# Mutating a minibinder against RanBP2

The target is the RanBD1 domain of the human E3 SUMO-protein ligase RanBP2.

Target sequence: HFEPIVSLPEVEVKSGEEDEEILFKERAKLYRWDRDVSQWKERGVGDIKILWHTMKNYYRILMRRDQVFKVCANHVITKTMELKPLNVSNNALVWTASDYADGEAKVEQLAVRFKTKEVADCFKKTFEECQQNLMK

Starting binder sequence: SLEAELAMLKRRLREVQAQHREAEAQPKSPGRTKRLKDLKFAMVETRDRMAEVRREMREEAARQ

The two are predicted to dock like this:
């Protein structure tokens, strides 16, 4: 058991999610389309979340990589976004977003892969429910 | 079984690679571009699943 001689001020580490409710949280692998080499590149593995900011009434997708928790997806869900199936995969979805994972807005084409079709369906359903709520 | 799943994934990878070569041979078009992109995802997905299955096989063997 360690007890330091000099007590340092406790610093609150904020995740930036304190005012948001988790509507969806599942393990996933995220990919980004790299236009320069025309390839799908792994962007991160971890829990992908759909979050609702109840006070400001917006929804966003947030994903942090395992272990270091570096953000690999961060963008609002808009009325015009569309989660599209990949014809060749039933447990993956693709969409385009103005993403802020790197600290500034970049238009990215993202794909997410879940363990099962059922989880992917749940993600799509939750995402579309968020969009429906924005249209009200 | 994991061995059966790995064999199926290897067959799928060969199929997707063949489809990709066929699509590459077509005249350039937006449809071809989309198909190539989709097939590239199928290849990445299949390779990732193969790696996952191989890891599970090693873990299972280590428990025995």
């Amino acid at each position: 058991h360690f007890e330091p001689i000099v007590s340092l001020p406790e610093v609150e580490v904020k995740s930036g999610e304190e005012d948001e409710e988790i509507l969806f949280k599942e393990r996933a692998k995220l990919y980004r389309w790299d236009r320069d080499v025309s390839q799908w590149k792994e962007r991160g593995v971890g829990d992908i979340k759909i979050l609702w900011h109840t006070m400001k009434n917006y929804y966003r997708i947030l994903m942090r990589r395992d272990q270091v928790f570096k953000v690999c997806a961060n963008h609002v869900i808009t009325k015009t976004m569309e989660l599209k199936p990949l014809n060749v995969s039933n447990n993956a979805l693709v969409w385009t977003a103005s993403d802020y994972a790197d600290g500034e807005a970049k238009v990215e084409q993202l794909a997410v892969r879940f363990k099962t079709k059922e989880v992917a369906d749940c993600f799509k359903k939750t995402f579309e429910e968020c969009q429906q709520n924005l249209m009200k | 079984s994991l061995e059966a799943e790995l064999a199926m994934l290897k067959r799928r990878l060969r199929e997707v690679q063949a489809q990709h070569r066929e699509a590459e041979a077509q005249p350039k078009s937006p449809g071809r571009t989309k198909r190539l992109k989709d097939l590239k995802f199928a290849m990445v997905e299949t390779r990732d699943r193969m790696a996952e299955v191989r890891r599970e096989m090693r873990e299972e063997a280590a428990r025995q």

All structures and binding changes here are a model's predictions, not measurements.

## Arg12Phe

Binder Arg12, in helix 1, hydrogen-bonds to the backbone of target Val88. In predicted binding, is Arg12Phe an improvement or a regression over the starting design?

Result: A large regression, so the starting design remains the current lead. Phe12 rests against target Val88 without the hydrogen bond, while binder Ala42 loses Val88 and binder Glu45 switches from target Ser89 to Asn87. The bulky ring may sit poorly beside this loop.

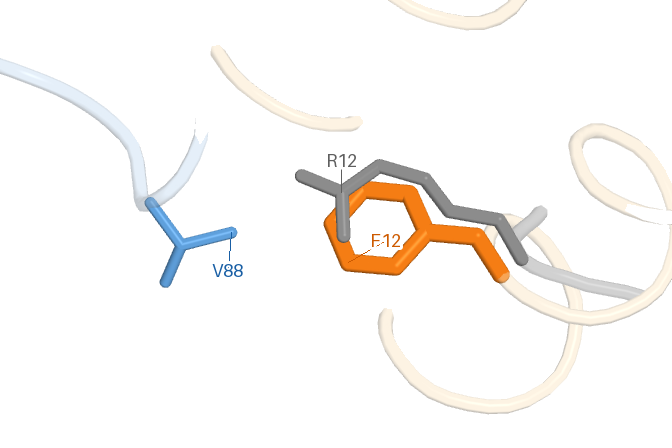
Arg12Phe beside target Val88, with the old side chain gray, the new one orange and the target blue. Only one of the repeated predictions is pictured each time, with dashes for its possible hydrogen bonds; the discussion ignores those that don't recur across predictions.

## Met50Gln

Binder Met50, in helix 2, has no lasting target contact. Does Met50Gln push the predicted affinity up or down?

Result: Neither direction, it seems, and Met50 stays. Glutamine finds no partner either, which probably explains the indifference.

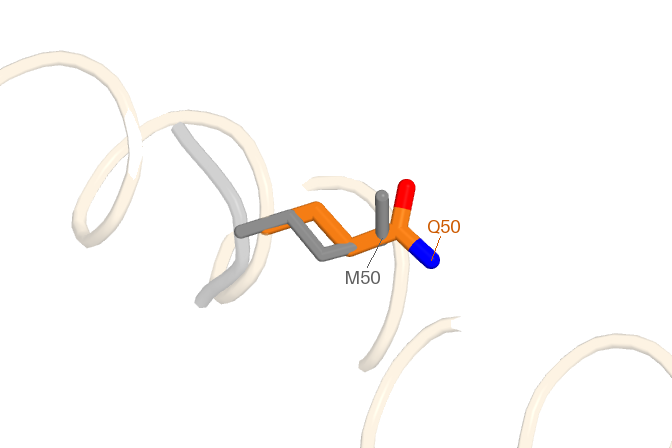
Met50Gln, with no target residue near enough to show.

## Asp38His/Lys40Tyr/Ala42Val

Binder Asp38 grazes target Leu86, Asn87 and Val88. Binder Lys40 lies against target Trp33 and hydrogen-bonds to the Ser38 backbone, while binder Ala42 meets target Val88. Will Asp38His/Lys40Tyr/Ala42Val let the modelled binder engage more strongly?

Result: No, far less strongly, and the lead stands. The mutant cannot be placed reliably on the target. Three larger side chains may crowd the interface, but none can be blamed individually.

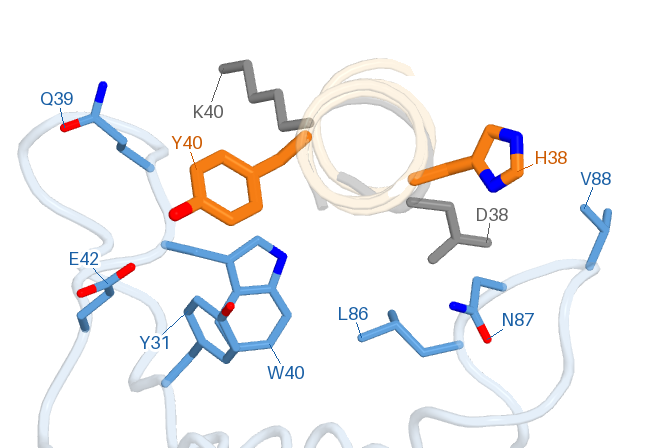
Lys40Tyr and Asp38His, with target residues including Tyr31, Trp40, Leu86 and Val88.

## Phe41Leu/Val44Trp

Binder Phe41 nestles among target Tyr31, Trp40, Leu86, Ala92 and Ala111, and binder Val44 also touches Tyr31. Is Phe41Leu/Val44Trp a predicted improvement or a regression?

Result: A large regression, so it is dropped. No dependable bound arrangement emerges. Leucine may underfill the hydrophobic pocket, tryptophan may be too big beside target Tyr31, or both.

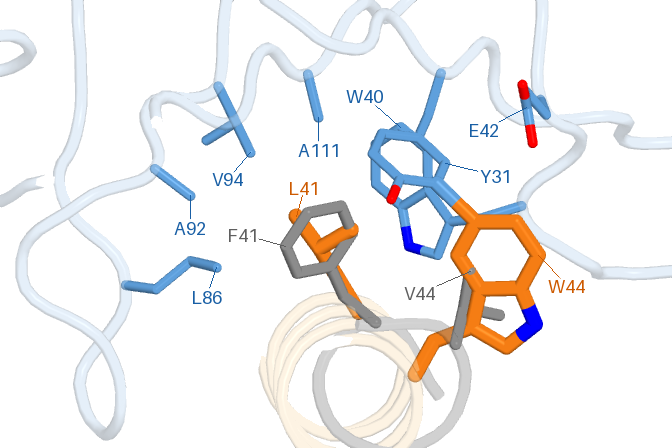
Phe41Leu/Val44Trp, with target residues including Tyr31, Trp40, Leu86, Ala92 and Ala111.

## Lys37Ala

Binder Lys37 lies against target Trp33, Trp40 and Gln109, hydrogen-bonding to Gln109 and, through its own backbone, to Trp40. Does Lys37Ala move the computed affinity up or down?

Result: Neither, and the lead is unchanged. Ala37 keeps the contact with target Trp33 and the backbone bond but loses Gln109. Elsewhere, binder Arg12 and Ala42 leave target Val88 as contacts with Asn87 form. The long lysine side chain appears dispensable.

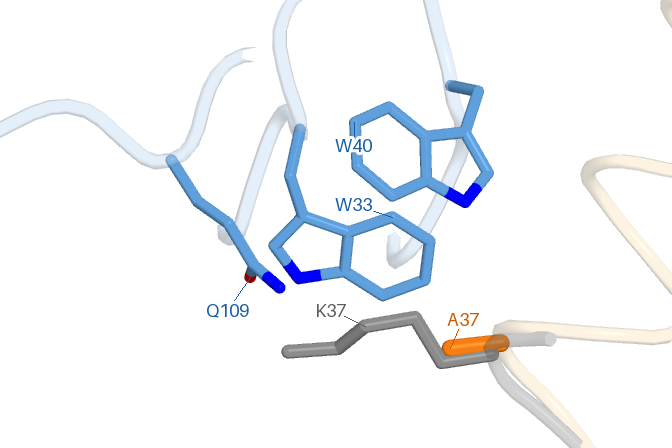
Lys37Ala with target Trp33, Trp40 and Gln109.

## Lys37Gln

Binder Lys37 still spans target Trp33, Trp40 and Gln109. Is Lys37Gln expected to make the binder engage more strongly?

Result: Yes, slightly, and this mutant becomes the current lead. Gln37 retains both hydrogen bonds and lies against both tryptophans. A neutral amide may suit this site a little better than a charge, though no new contact explains the gain.

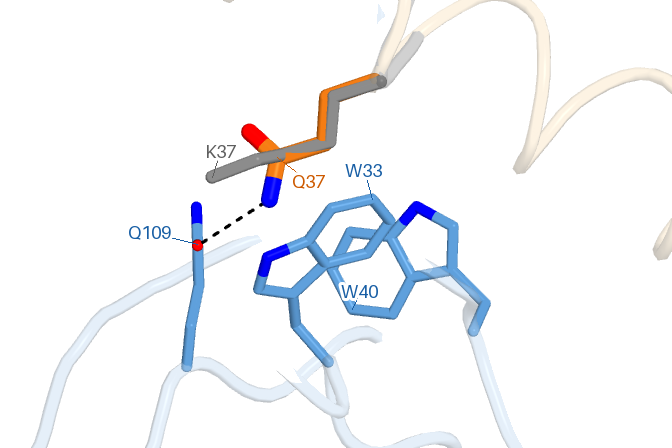
Lys37Gln with target Trp33, Trp40 and Gln109.

## Ala42Ile/Val44Leu

Binder Ala42 touches target Val88, and binder Val44 touches target Tyr31. In modelled binding, is Ala42Ile/Val44Leu an improvement or a regression over the current lead?

Result: A large regression, and neither mutation is kept. Leu44 still meets target Tyr31, but Ile42 only brushes Leu86 and Asn87. Binder Glu52 loses its salt bridge to target Arg113, which pairs with binder Glu45 instead. Extra bulk plausibly shifts the helix, though either mutation could be responsible.

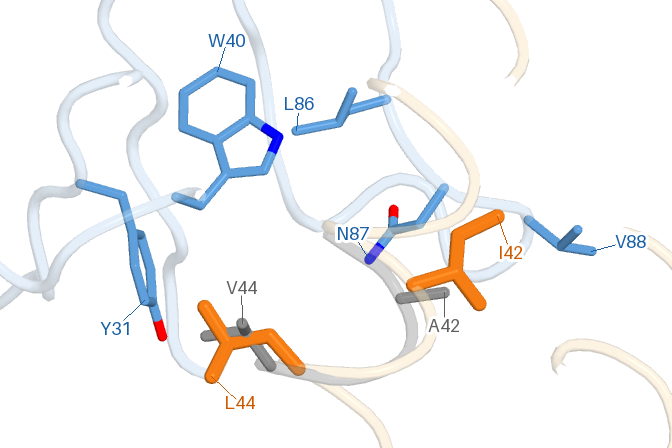
Ala42Ile/Val44Leu with target Tyr31, Trp40, Leu86, Asn87 and Val88.

## Gln37Ser/Glu45Asp

Binder Gln37 contacts target Trp33, Trp40 and Gln109. Binder Glu45 hydrogen-bonds to target Ser89 and leans on Arg113. Does Gln37Ser/Glu45Asp push the predicted affinity up or down?

Result: Down, so the lead holds. Ser37 gains a hydrogen bond to target Trp40 but loses its packing there and the bond to Gln109. Asp45 trades target Ser89 for a hydrogen bond to Tyr31 and a salt bridge with Arg113. The new polar contacts apparently fail to compensate for shortening one or both side chains.

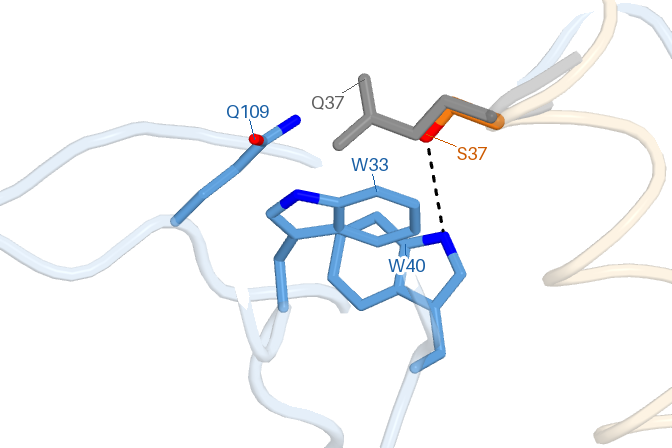
Gln37Ser with target Trp33, Trp40 and Gln109.

## Gln37Lys/Met43Leu/Met50Gln

Binder Gln37 sits against target Trp33 and Trp40 and bonds to Gln109, whereas binder Met43 and Met50 have no stable target partners. Will Gln37Lys/Met43Leu/Met50Gln strengthen the predicted binding?

Result: No, it stays about the same, and the mutant is set aside. Lys37 reproduces the glutamine's contacts, and Leu43 and Gln50 remain disengaged, consistent with little change.

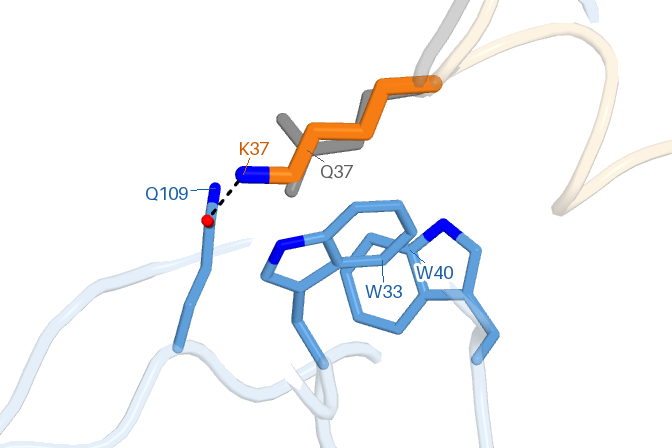
Gln37Lys with target Trp33, Trp40 and Gln109.

## Pro27Gly/Arg49Glu

Neither Pro27, in the binder's loop, nor Arg49, in its second helix, touches the target consistently. Is Pro27Gly/Arg49Glu an improvement or a regression in computed binding?

Result: An improvement, giving a new lead. Glu49 just reaches target Arg113. Binder Phe41 and Glu45 gain contacts with target Asn87, while binder Arg12 and Ala42 release Val88. Reversing the charge may relieve repulsion from Arg113, but a more flexible loop could also contribute.

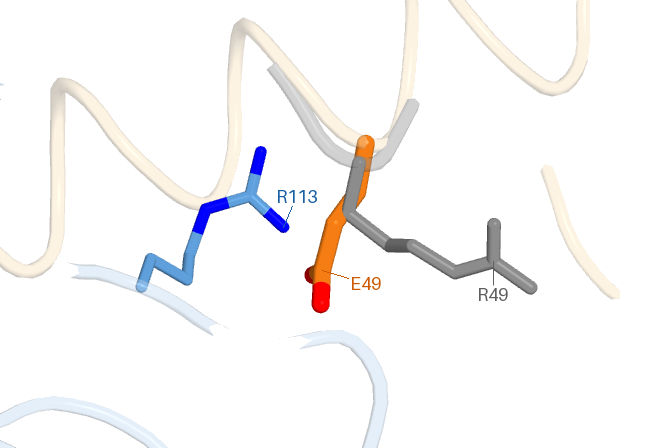
Arg49Glu with target Arg113.

## Glu3Ala/Ala42Gly/Glu45Ala

Binder Glu45 now rests against target Asn87 and hydrogen-bonds to it. Binder Glu3, in helix 1, and Ala42 lack persistent contacts. Does Glu3Ala/Ala42Gly/Glu45Ala send the expected affinity up or down?

Result: Slightly up, and all three mutations are carried forward. Gly42 skims target Val88, and Ala45 skims Tyr31 and Arg113. Binder Asp38, Leu39 and Phe41 gain packing against target Leu86, Val88 and Ala111, respectively, although binder Asp48 loses a salt bridge with Arg113. Smaller side chains may let the helix settle more snugly, but their separate effects are unknown.

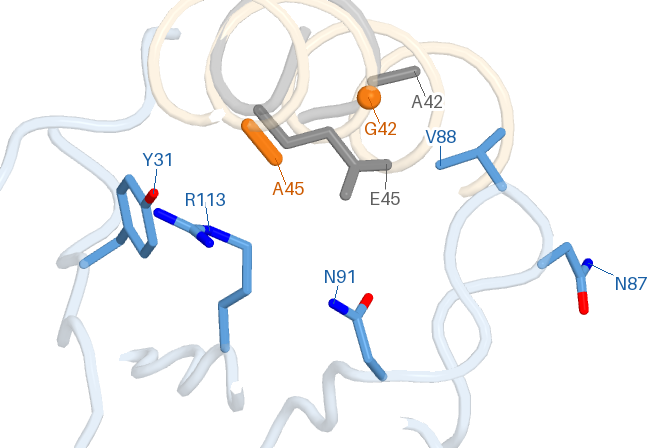
Ala42Gly and Glu45Ala with target Tyr31, Asn87, Val88, Asn91 and Arg113.

## His20Tyr/Gln37Lys

Binder His20, in helix 1, has no regular target partner, while Gln37 keeps its contacts with target Trp33, Trp40 and Gln109. Will His20Tyr/Gln37Lys let the modelled binder engage more strongly?

Result: No, about as strongly, so the lead stays. Tyr20 makes no lasting contact. Lys37 preserves the existing contacts but approaches the positive charge of target Arg35, while binder Glu49 gains bonds to target Asn91 and Arg113. These effects may offset each other.

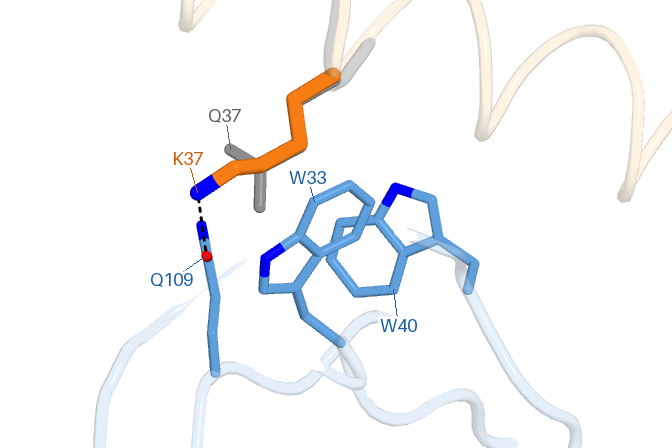
Gln37Lys beside target Trp33, Trp40 and Gln109.

## Val16Leu/Ala51Asp

Binder Val16, in helix 1, and Ala51, in helix 2, make no sustained target contact. For predicted binding, is Val16Leu/Ala51Asp an improvement or a regression?

Result: Neither; it performs on par and is not kept. Binder Leu16 and Arg12 reach target Val88 as binder Leu39 lets go, so the contacts may simply substitute for one another. Asp51 finds no partner, and a new salt bridge from binder Glu49 to target Arg113 brings no evident gain.

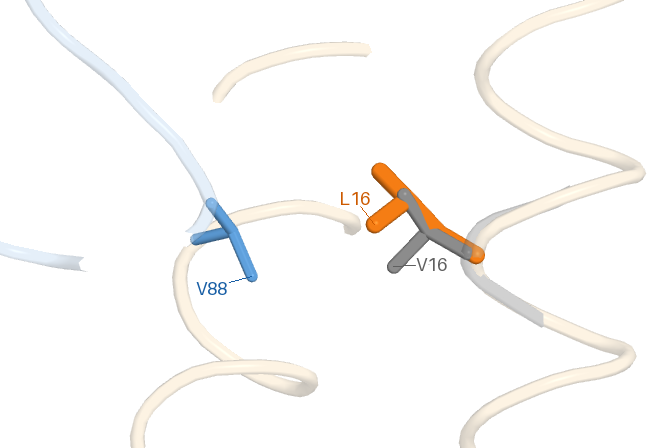
Val16Leu with target Val88.

## Arg12Lys/Gln26Met

In the current lead, neither binder Arg12 nor loop residue Gln26 holds on to the target. Does Arg12Lys/Gln26Met push the computed affinity up or down?

Result: Slightly up, and the mutant takes the lead. Lys12 hydrogen-bonds to the backbone of target Val88, and binder Glu49 bonds to target Asn91. These bonds could explain the gain, although Met26, which has no stable contact, might help indirectly.

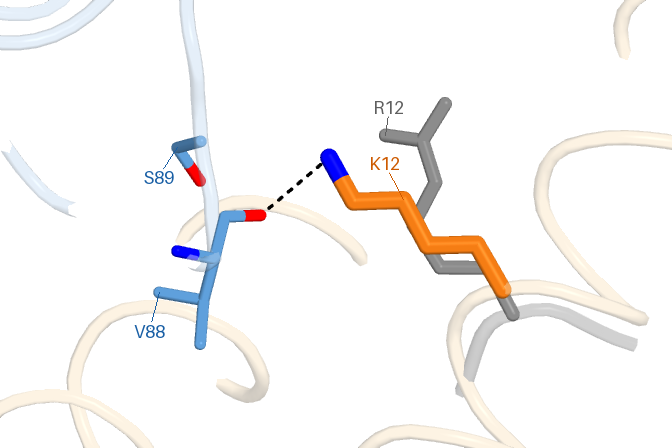
Arg12Lys with target Val88 and Ser89.

## His20Phe/Glu24Met

Binder His20 and Glu24, both in helix 1, lack consistent target contacts. Is His20Phe/Glu24Met predicted to make the binder engage more strongly?

Result: No, about as strongly, and it is not adopted. Neither new side chain engages the target, so the added hydrophobic surface probably goes unused. Binder Leu39 loses target Val88 at no apparent cost.

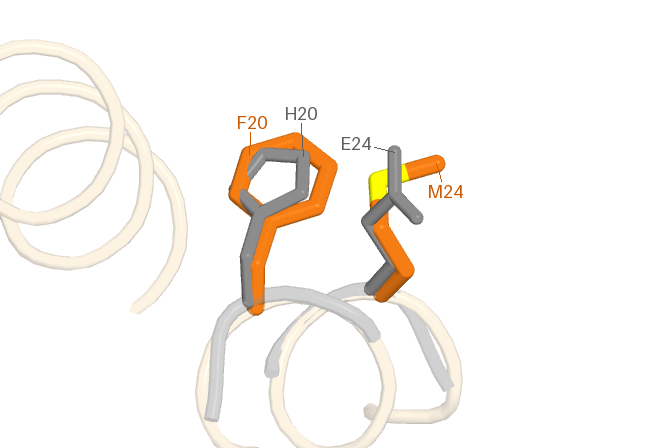
His20Phe/Glu24Met, with no target residue near enough to show.

## What this target wants from a binder

The best design carries Glu3Ala/Arg12Lys/Gln26Met/Pro27Gly/Lys37Gln/Ala42Gly/Glu45Ala/Arg49Glu. Its predicted binding is far better than the starting design's, and its interface is modelled with confidence.

Final sequence: SLAAELAMLKRKLREVQAQHREAEAMGKSPGRTKRLQDLKFGMVATRDEMAEVRREMREEAARQ

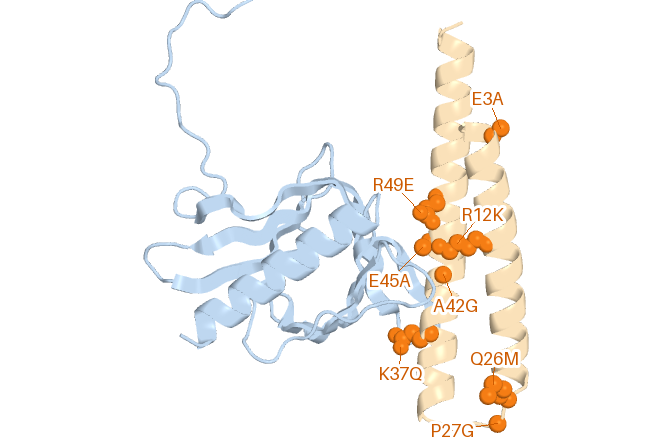
The final complex, with the target pale blue, the binder pale orange and the mutated side chains as orange spheres.

The predictions favor an interface carried by binder helix 2. Aromatic Phe41 fills the pocket around target Tyr31, Trp40 and Leu86, with compact Val44 alongside. Binder Gln37 and Lys40 combine packing against target Trp33 with hydrogen bonds, glutamine having at most a slight edge over lysine at position 37.

Farther along, the predictions favor acidic side chains facing the target's positive charges: binder Asp48 at Lys29, and binder Glu49 and Glu52 at Arg113. They also lean toward small residues at binder positions 42 and 45, and a flexible hydrogen-bond donor at 12 for the target's Val88 backbone. The choices at 12, 42, 45 and 49 all arrive with other mutations, so their individual value is uncertain.

The changes to avoid, by these predictions, are phenylalanine at binder position 12 and combinations that enlarge positions 42 or 44 or replace Phe41. Extra polar contacts alone do not ensure better modelled binding, and leaving the helix room to fit appears to matter more.